The binder covers a mostly helical surface of FlgB, a flagellar basal body rod protein from Clostridia. This surface mixes leucines and aromatic residues with polar and charged side chains. The binder is a 112-residue nanobody with three binding loops, CDR1 to CDR3, numbered sequentially rather than by an antibody scheme. All structures and binding outcomes here come from computation, and none from measurement.

Target sequence: MNIYFDNASMNALQKGLDAVWLRQQVISNNIANNETPDFKSSEVVFEDLLNDVLERSYSTKKALNKAIERAQPVVSKKENTFNNANGNNVDLDKENIEFARAQLQYYYLVSSLTSQINRLKYAINGGN

Starting nanobody: EVQLVESGGGLVQAGGSLRLSCVASGITLLFPFMAWYRQPPGNERDWVATINFINTRYADSVKGRFTVSRDNAKNTLYLQMNSLEPEDTATYYCWDFFHNIWGQGTLVTVSS

Structure prediction before any mutation:
């Protein structure tokens, strides 16, 4: 039992990848609407929902893992103070920075998923 | 092998400080999504602090006294604990969200 692997870690990676991918799409939509009058930008709320789950007491590791499975990324309107003259609240410079961050986070999570899959393949094939 | 190893626990007098380390191996902590939990004797495992993609959050009972930091070159997450109180006595665990791995824990005892 030198290698531990369970479905909960794969589920967490998949949720993270889905959340960051959705975040990239939402940011792209904000950027595309940077000149649309009265447009209100959106964001993906994932880390904050996970905080509510993680910030509890748990009697076992399994109980924590089950609570995590219920977290889903959510698209929500931003409550920022930025305002363009046309009633639009898109901060283009910030959106571009956040898009680049989301791309790097996505790549990082893909790399982590690939490593987990390779560990599984190694265990199945008897270490050859 | 993917592992988290905590260290830095020990006996300290109230008002003192300790720095806990969580060394990761087999994974890279480039964008850490990790938490510190603590388990007082005979009690449930309580949340202490989280570092995620967006921010670092702390339990109300430790805000202003504990700080999470990291050293990417050493692949290590830290918990700096200042102004320790006897109620902080517990085994402290680090946990990685995306890999769902826990360390073995390090015992912190705070005496009056």
């Amino acid at each position: 039992m030198n290698i531990y692997f369970d479905n909960a870690s794969m589920n967490a990676l998949q949720k993270g990848l889905d959340a960051v991918w959705l975040r990239q799409q939402v940011i792209s939509n904000n950027i595309a609407n940077n000149e649309t009058p009265d447009f209100k930008s959106s964001e993906v709320v994932f880390e904050d929902l996970l905080n509510d789950v993680l910030e509890r007491s748990y009697s076992t590791k399994k109980a924590l893992n089950k609570a995590i499975e219920r977290a889903q990324p959510v698209v929500s309107k931003k409550e920022n103070t930025f305002n363009n003259a046309n009633g639009n609240n898109v901060d283009l410079d910030k959106e571009n920075i956040e898009f680049a961050r989301a791309q790097l986070q996505y790549y990082y999570l893909v790399s982590s998923l690939t490593s987990q899959i390779n560990r599984l393949k190694y265990a199945i094939n008897g270490g050859n | 092998e993917v592992q988290l190893v905590e260290s830095g626990g020990g006996l300290v007098q109230a008002g003192g400080s300790l720095r806990l380390s969580c060394v990761a191996s087999g994974i890279t902590l480039l964008f850490p999504f990790m938490a510190w939990y603590r388990q007082p004797p005979g009690n449930e495992r309580d949340w202490v602090a989280t570092i995620n993609f967006i921010n670092t959050r702390y339990a109300d009972s430790v805000k202003g006294r504990f700080t999470v930091s990291r050293d990417n070159a050493k692949n290590t997450l830290y918990l700096q604990m200042n102004s320790l109180e006897p109620e902080d006595t517990a085994t402290y665990y680090c946990w990685d969200f995306f890999h769902n791995i826990w360390g073995q824990g390090t015992l912190v005892t705070v005496s009056s």

Each step applies one or more substitutions to the parent, the best design so far, and is judged against it.

## Step 1: L30S + F53L

The binder's Leu30, in CDR1, has no stable target contact. Its Phe53, in CDR2, lies against the target's Val20, Glu47, Gln105 and Leu109, with a backbone hydrogen bond to Arg101. The pair is predicted to diminish binding sharply. No reliable pose emerges; the lost ring is a suspect, but Leu30 could matter too.

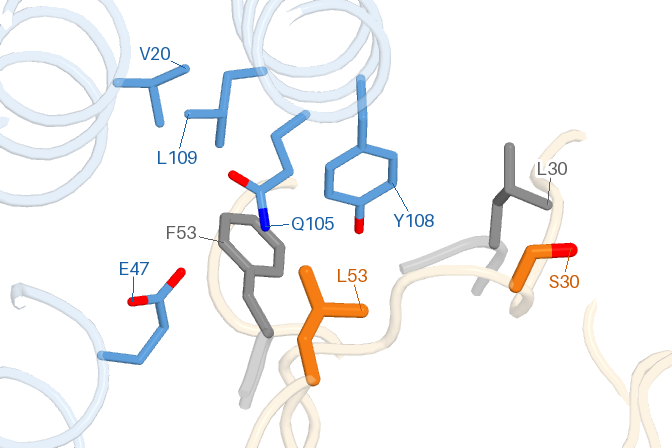
L30S + F53L near target Val20, Glu47 and Gln105, with old side chains gray, new ones orange and target residues blue. In every panel, a dashed line is a polar contact in that particular model; the text goes by what most predictions agree on, which may be fewer bonds.

## Step 2: N52T + H99F

Asn52 in CDR2 rests on the target's Glu47, and His99 in CDR3 on its Ser112. Together, these substitutions are predicted to diminish binding. The variant cannot be placed confidently. Either change may spoil a polar fit, and the starting design remains the parent.

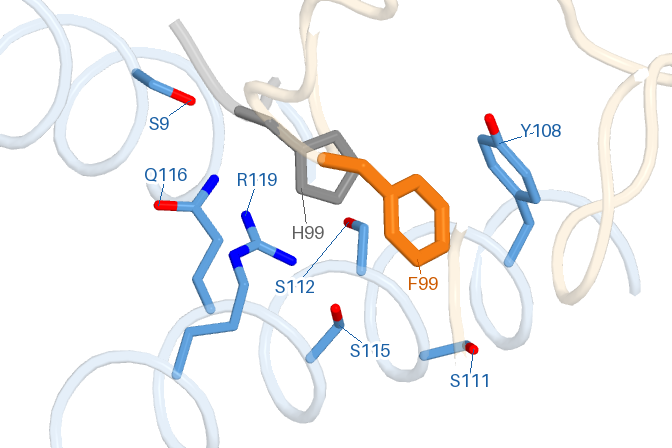
H99F near target Tyr108, Ser112 and Gln116.

## Step 3: T28V + F31M

In CDR1, Thr28 grazes the target's Tyr108, while Phe31 touches Leu104, Gln105 and Tyr108. This combination is predicted to boost binding and becomes the parent. Val28 makes no lasting contact, and Met31 keeps Leu104 and Gln105. The binder's Asn100 trades a hydrogen bond to Asp6 for contact with Tyr4. Flexible methionine may settle more easily here, but neither substitution can be credited alone.

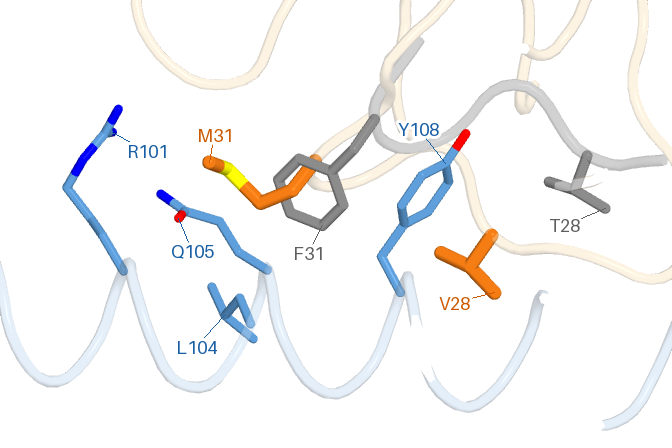
T28V + F31M near target Leu104, Gln105 and Tyr108.

## Step 4: F53L

The parent's Phe53 sits among the target's Phe46, Glu47, Gln105, Tyr108 and Leu109. Leucine is predicted to diminish binding greatly, with no dependable pose. This substitution could therefore account for step 1 by itself. Leucine is hydrophobic, but probably cannot replace a broad, flat ring.

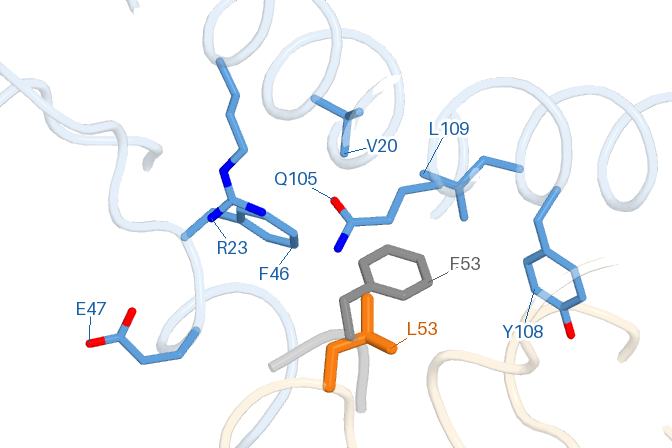
F53L near target Phe46, Glu47, Tyr108 and Leu109.

## Step 5: M31L + F33M

In CDR1, Met31 contacts the target's Leu104 and Gln105, and Phe33 covers Glu47, Leu50 and Leu54. The pair is predicted to diminish binding severely. The complex has no credible arrangement. Both replacements are nonpolar, so shape is the likelier problem, at either position.

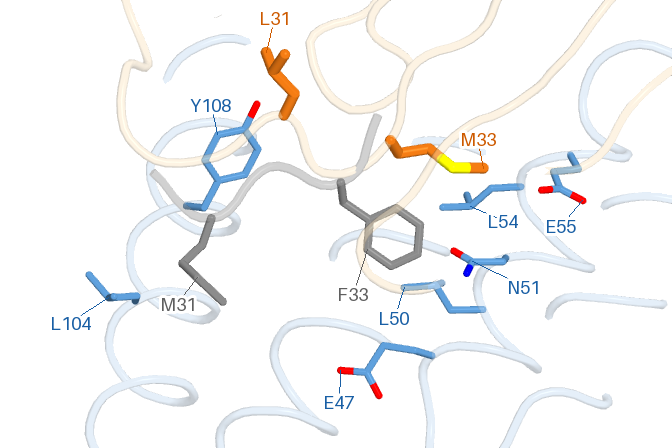
M31L + F33M near target Glu47, Leu50, Leu54 and Leu104.

## Step 6: F53T + N100R

Phe53 fills its site between the target's Glu47 and Tyr108, while Asn100 in CDR3 touches Tyr4 and Ser9. These changes are predicted to diminish binding heavily, leaving the pose uncertain. Small threonine probably underfills the ring's site, although the long, charged arginine may contribute.

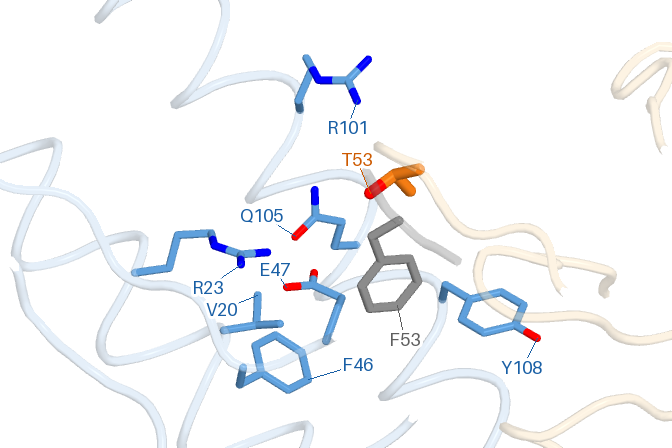
F53T overlaid on the parent's pose, near target Phe46, Glu47 and Tyr108.

## Step 7: F97Y

Phe97 in CDR3 lies against the target's Ala12, Leu50 and Leu54. Adding a hydroxyl is predicted to boost binding, and the substitution is carried forward.

Of those partners, Tyr97 keeps only Leu54. Elsewhere, the binder's Phe33 exchanges Leu50 for Asn51, its Thr50 leaves Leu54 to hydrogen-bond with Glu55, and its Asn55 gains a hydrogen bond to Asp48. Framework Tyr37 loses its bond to the Leu54 backbone. The benefit may come from this resettling against the target's acidic residues, since the hydroxyl shows no bond of its own.

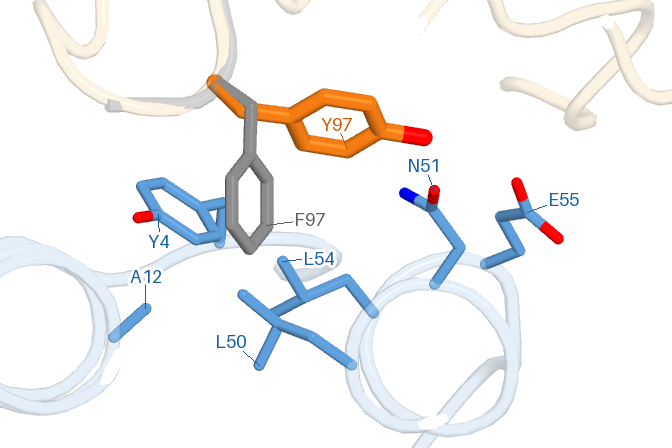
F97Y near target Ala12, Leu50 and Leu54.

## Step 8: N52F + N100F

The binder's Asn52 now both touches the target's Glu47 and hydrogen-bonds to Asn51; its Asn100 meets Tyr4 and Ser9. Two phenylalanines are predicted to diminish binding drastically. No convincing pose is found. Phe52 cannot make the amide's hydrogen bond, and either ring may crowd its site.

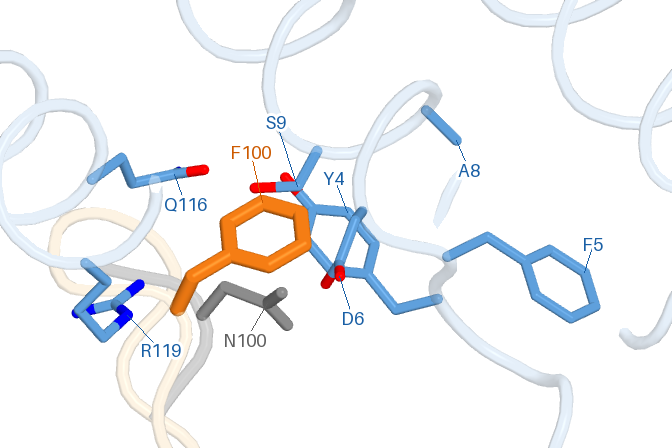
N100F overlaid on the parent's pose, near target Tyr4, Asp6 and Ser9.

## Step 9: V28Y + I101D

Val28 brushes the target's Tyr108 in this parent, and Ile101 in CDR3 leans on Arg119. The pair is predicted to diminish binding steeply. The nanobody shifts: Tyr28 skims Gln116, Asp101 forms a salt bridge with Lys61, and the binder's Met31 and Phe33 lose contacts. The new charge pair apparently cannot repay the disrupted packing.

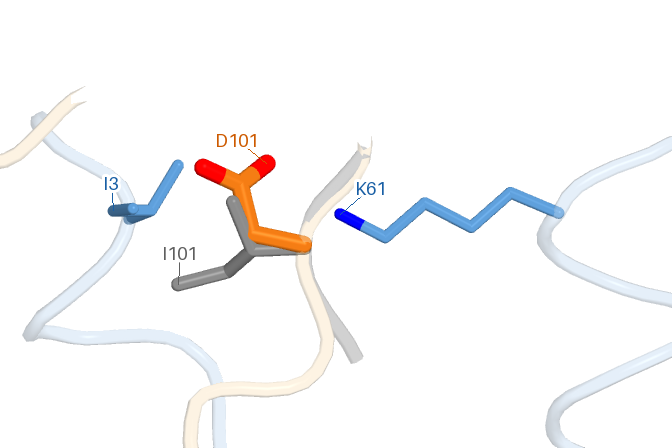
I101D near target Ile3 and Lys61, with the parent overlaid on the variant's pose.

## Step 10: I54F

Ile54 in CDR2 rests against the target's Glu47. Phenylalanine here is predicted to diminish binding strongly, and no trustworthy pose results. The ring may be too bulky for a spot that accommodates a compact, branched side chain.

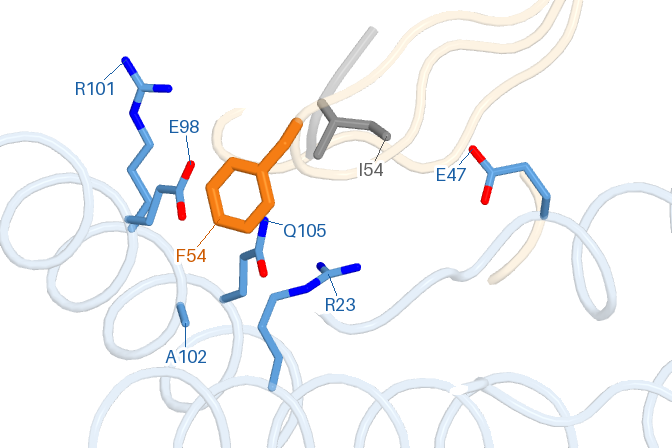
I54F near target Arg23, Glu47 and Arg101.

## Step 11: W95F + I101S

In CDR3, Trp95 contacts the target's Tyr4, and Ile101 its Arg119. Shrinking both is predicted to diminish binding substantially. Neither replacement holds a stable contact, and the pose moves. The binder's Phe53 loses its backbone bond to Arg101, and its Arg57 stops packing against Glu55. Reduced bulk at either position may unseat the distant CDR2.

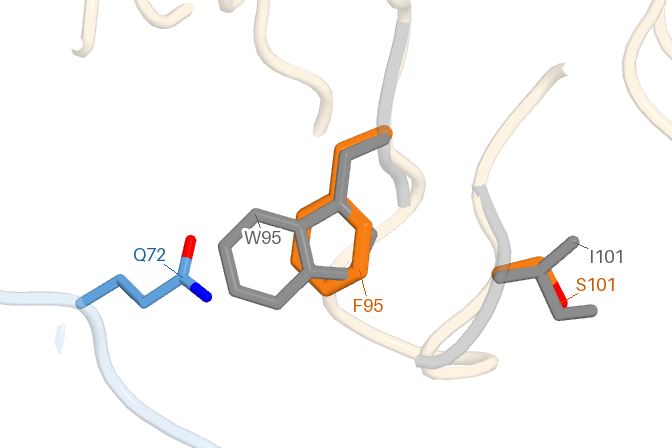
W95F + I101S with target Gln72, the parent overlaid on the variant's pose.

## Step 12: D96G + I101K

Asp96 in CDR3 hydrogen-bonds to the target's Tyr108, while Ile101 sits against Arg119. The two substitutions are predicted to diminish binding by a wide margin. The pose is unresolved. Glycine removes the bonding side chain and may loosen the loop, while lysine could repel Arg119.

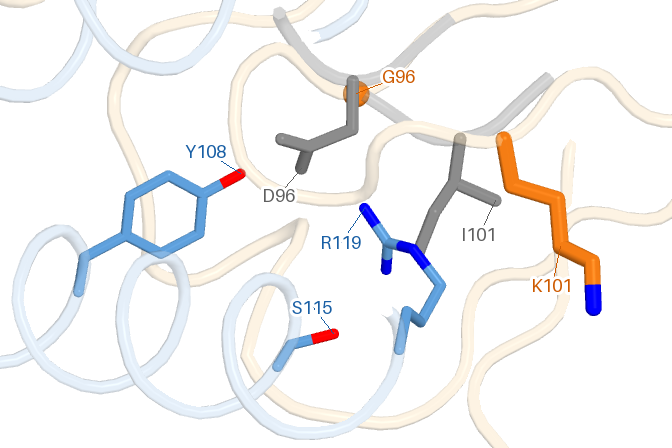
D96G + I101K overlaid on the parent's pose, near target Tyr108 and Arg119.

## Step 13: N52D

The binder's Asn52 lies beside the target's Glu47 and bonds to Asn51. Though similar in shape, aspartate is predicted to diminish binding dramatically, with no reliable placement. It lacks the amide's hydrogen-bond donor and brings negative charge toward Glu47 and Asp48, and both effects could hurt.

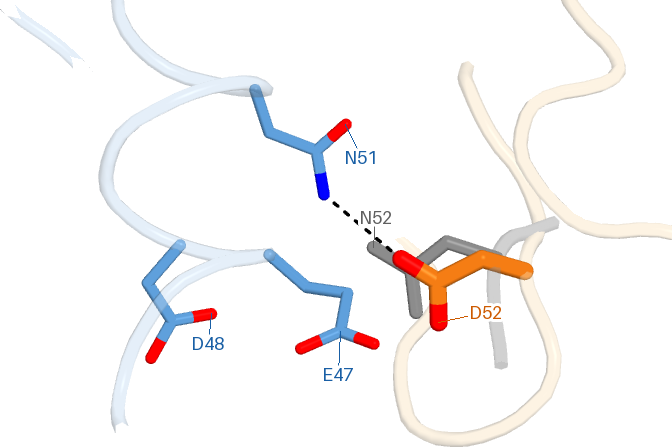
N52D near target Glu47, Asp48 and Asn51.

## Step 14: F33L + N52D

The binder's Phe33 and Asn52 both contact the target's Glu47 and Asn51. Replacing them is predicted to diminish binding greatly. Again no pose is dependable. N52D alone behaves this way, so the step reveals little about leucine at position 33.

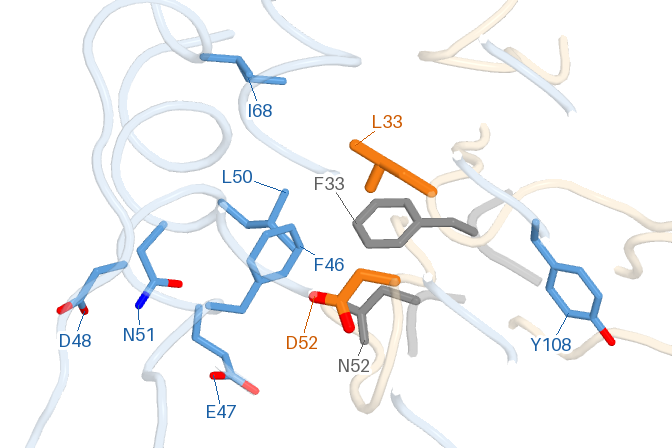
F33L + N52D near target Glu47, Leu50 and Asn51.

## Step 15: P32V

Pro32 in CDR1 makes only glancing contact with the target's Tyr108. Valine is predicted to diminish binding severely, and the nanobody finds no convincing position. So light a contact does not explain this. Proline restricts the backbone and may hold neighboring Met31 and Phe33 in place.

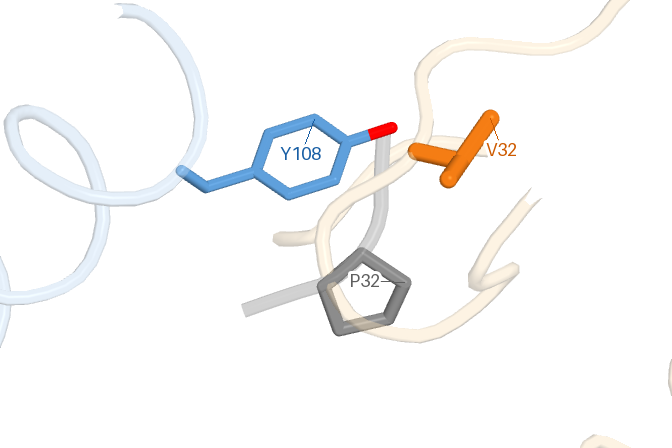
P32V near target Tyr108.

## Step 16: N52A

Asn52 of the binder presents its amide to the target's Asn51, alongside Glu47. Trimming it to alanine is predicted to diminish binding sharply, without a credible pose. Alanine adds neither charge nor bulk, which suggests that the amide itself matters. That reading fits the threonine, phenylalanine and aspartate variants too.

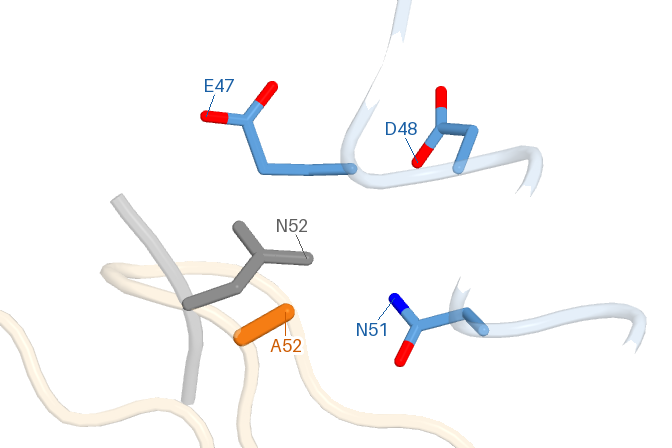
N52A near target Glu47, Asp48 and Asn51.

## The resulting design and what FlgB favors

The best design comes from step 7 and carries T28V + F31M + F97Y. It is predicted to bind far better than the starting nanobody, although its modelled interface is only moderately confident.

Final nanobody: EVQLVESGGGLVQAGGSLRLSCVASGIVLLMPFMAWYRQPPGNERDWVATINFINTRYADSVKGRFTVSRDNAKNTLYLQMNSLEPEDTATYYCWDYFHNIWGQGTLVTVSS

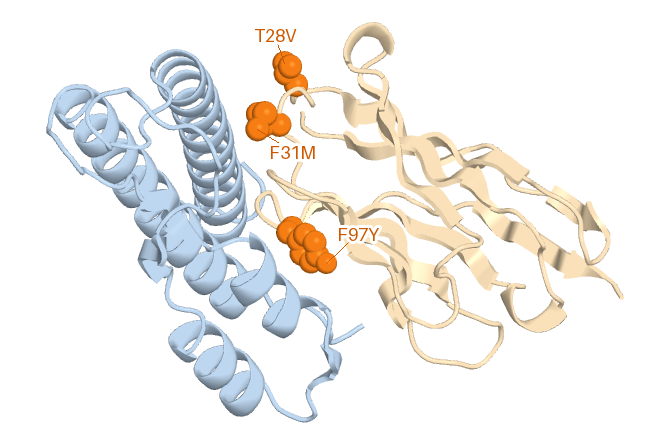
The final complex, with the target pale blue, the binder pale orange and side chains that differ from the start as orange spheres.

The predictions favor a CDR2 with a neutral amide at position 52 facing the target's Asn51, an aromatic ring at 53 reaching Gln105, Tyr108 and Leu109, and compact isoleucine at 54. Nearby, the binder's Thr50, Asn55 and Arg57 supply hydrogen bonds and salt bridges to the acidic patch of Asp48, Asp52 and Glu55, though none is varied here.

In CDR1, the predictions favor keeping Pro32 and adopting Val28 with Met31. In CDR3, they favor tyrosine at 97 against the target's Leu54. The binder's unvaried Phe98 covers Ala12, Leu13, Leu50 and Leu109, a natural site for a hydrophobic ring. Phe33, Trp95, Asp96, His99, Asn100 and Ile101 also look worth keeping, but each is changed only alongside another residue, so their individual importance is uncertain.

The predictions argue most clearly against negative charge or loss of the amide at binder position 52, a smaller nonaromatic residue at 53, a bulky ring at 54, and exchanging the proline at 32 for valine.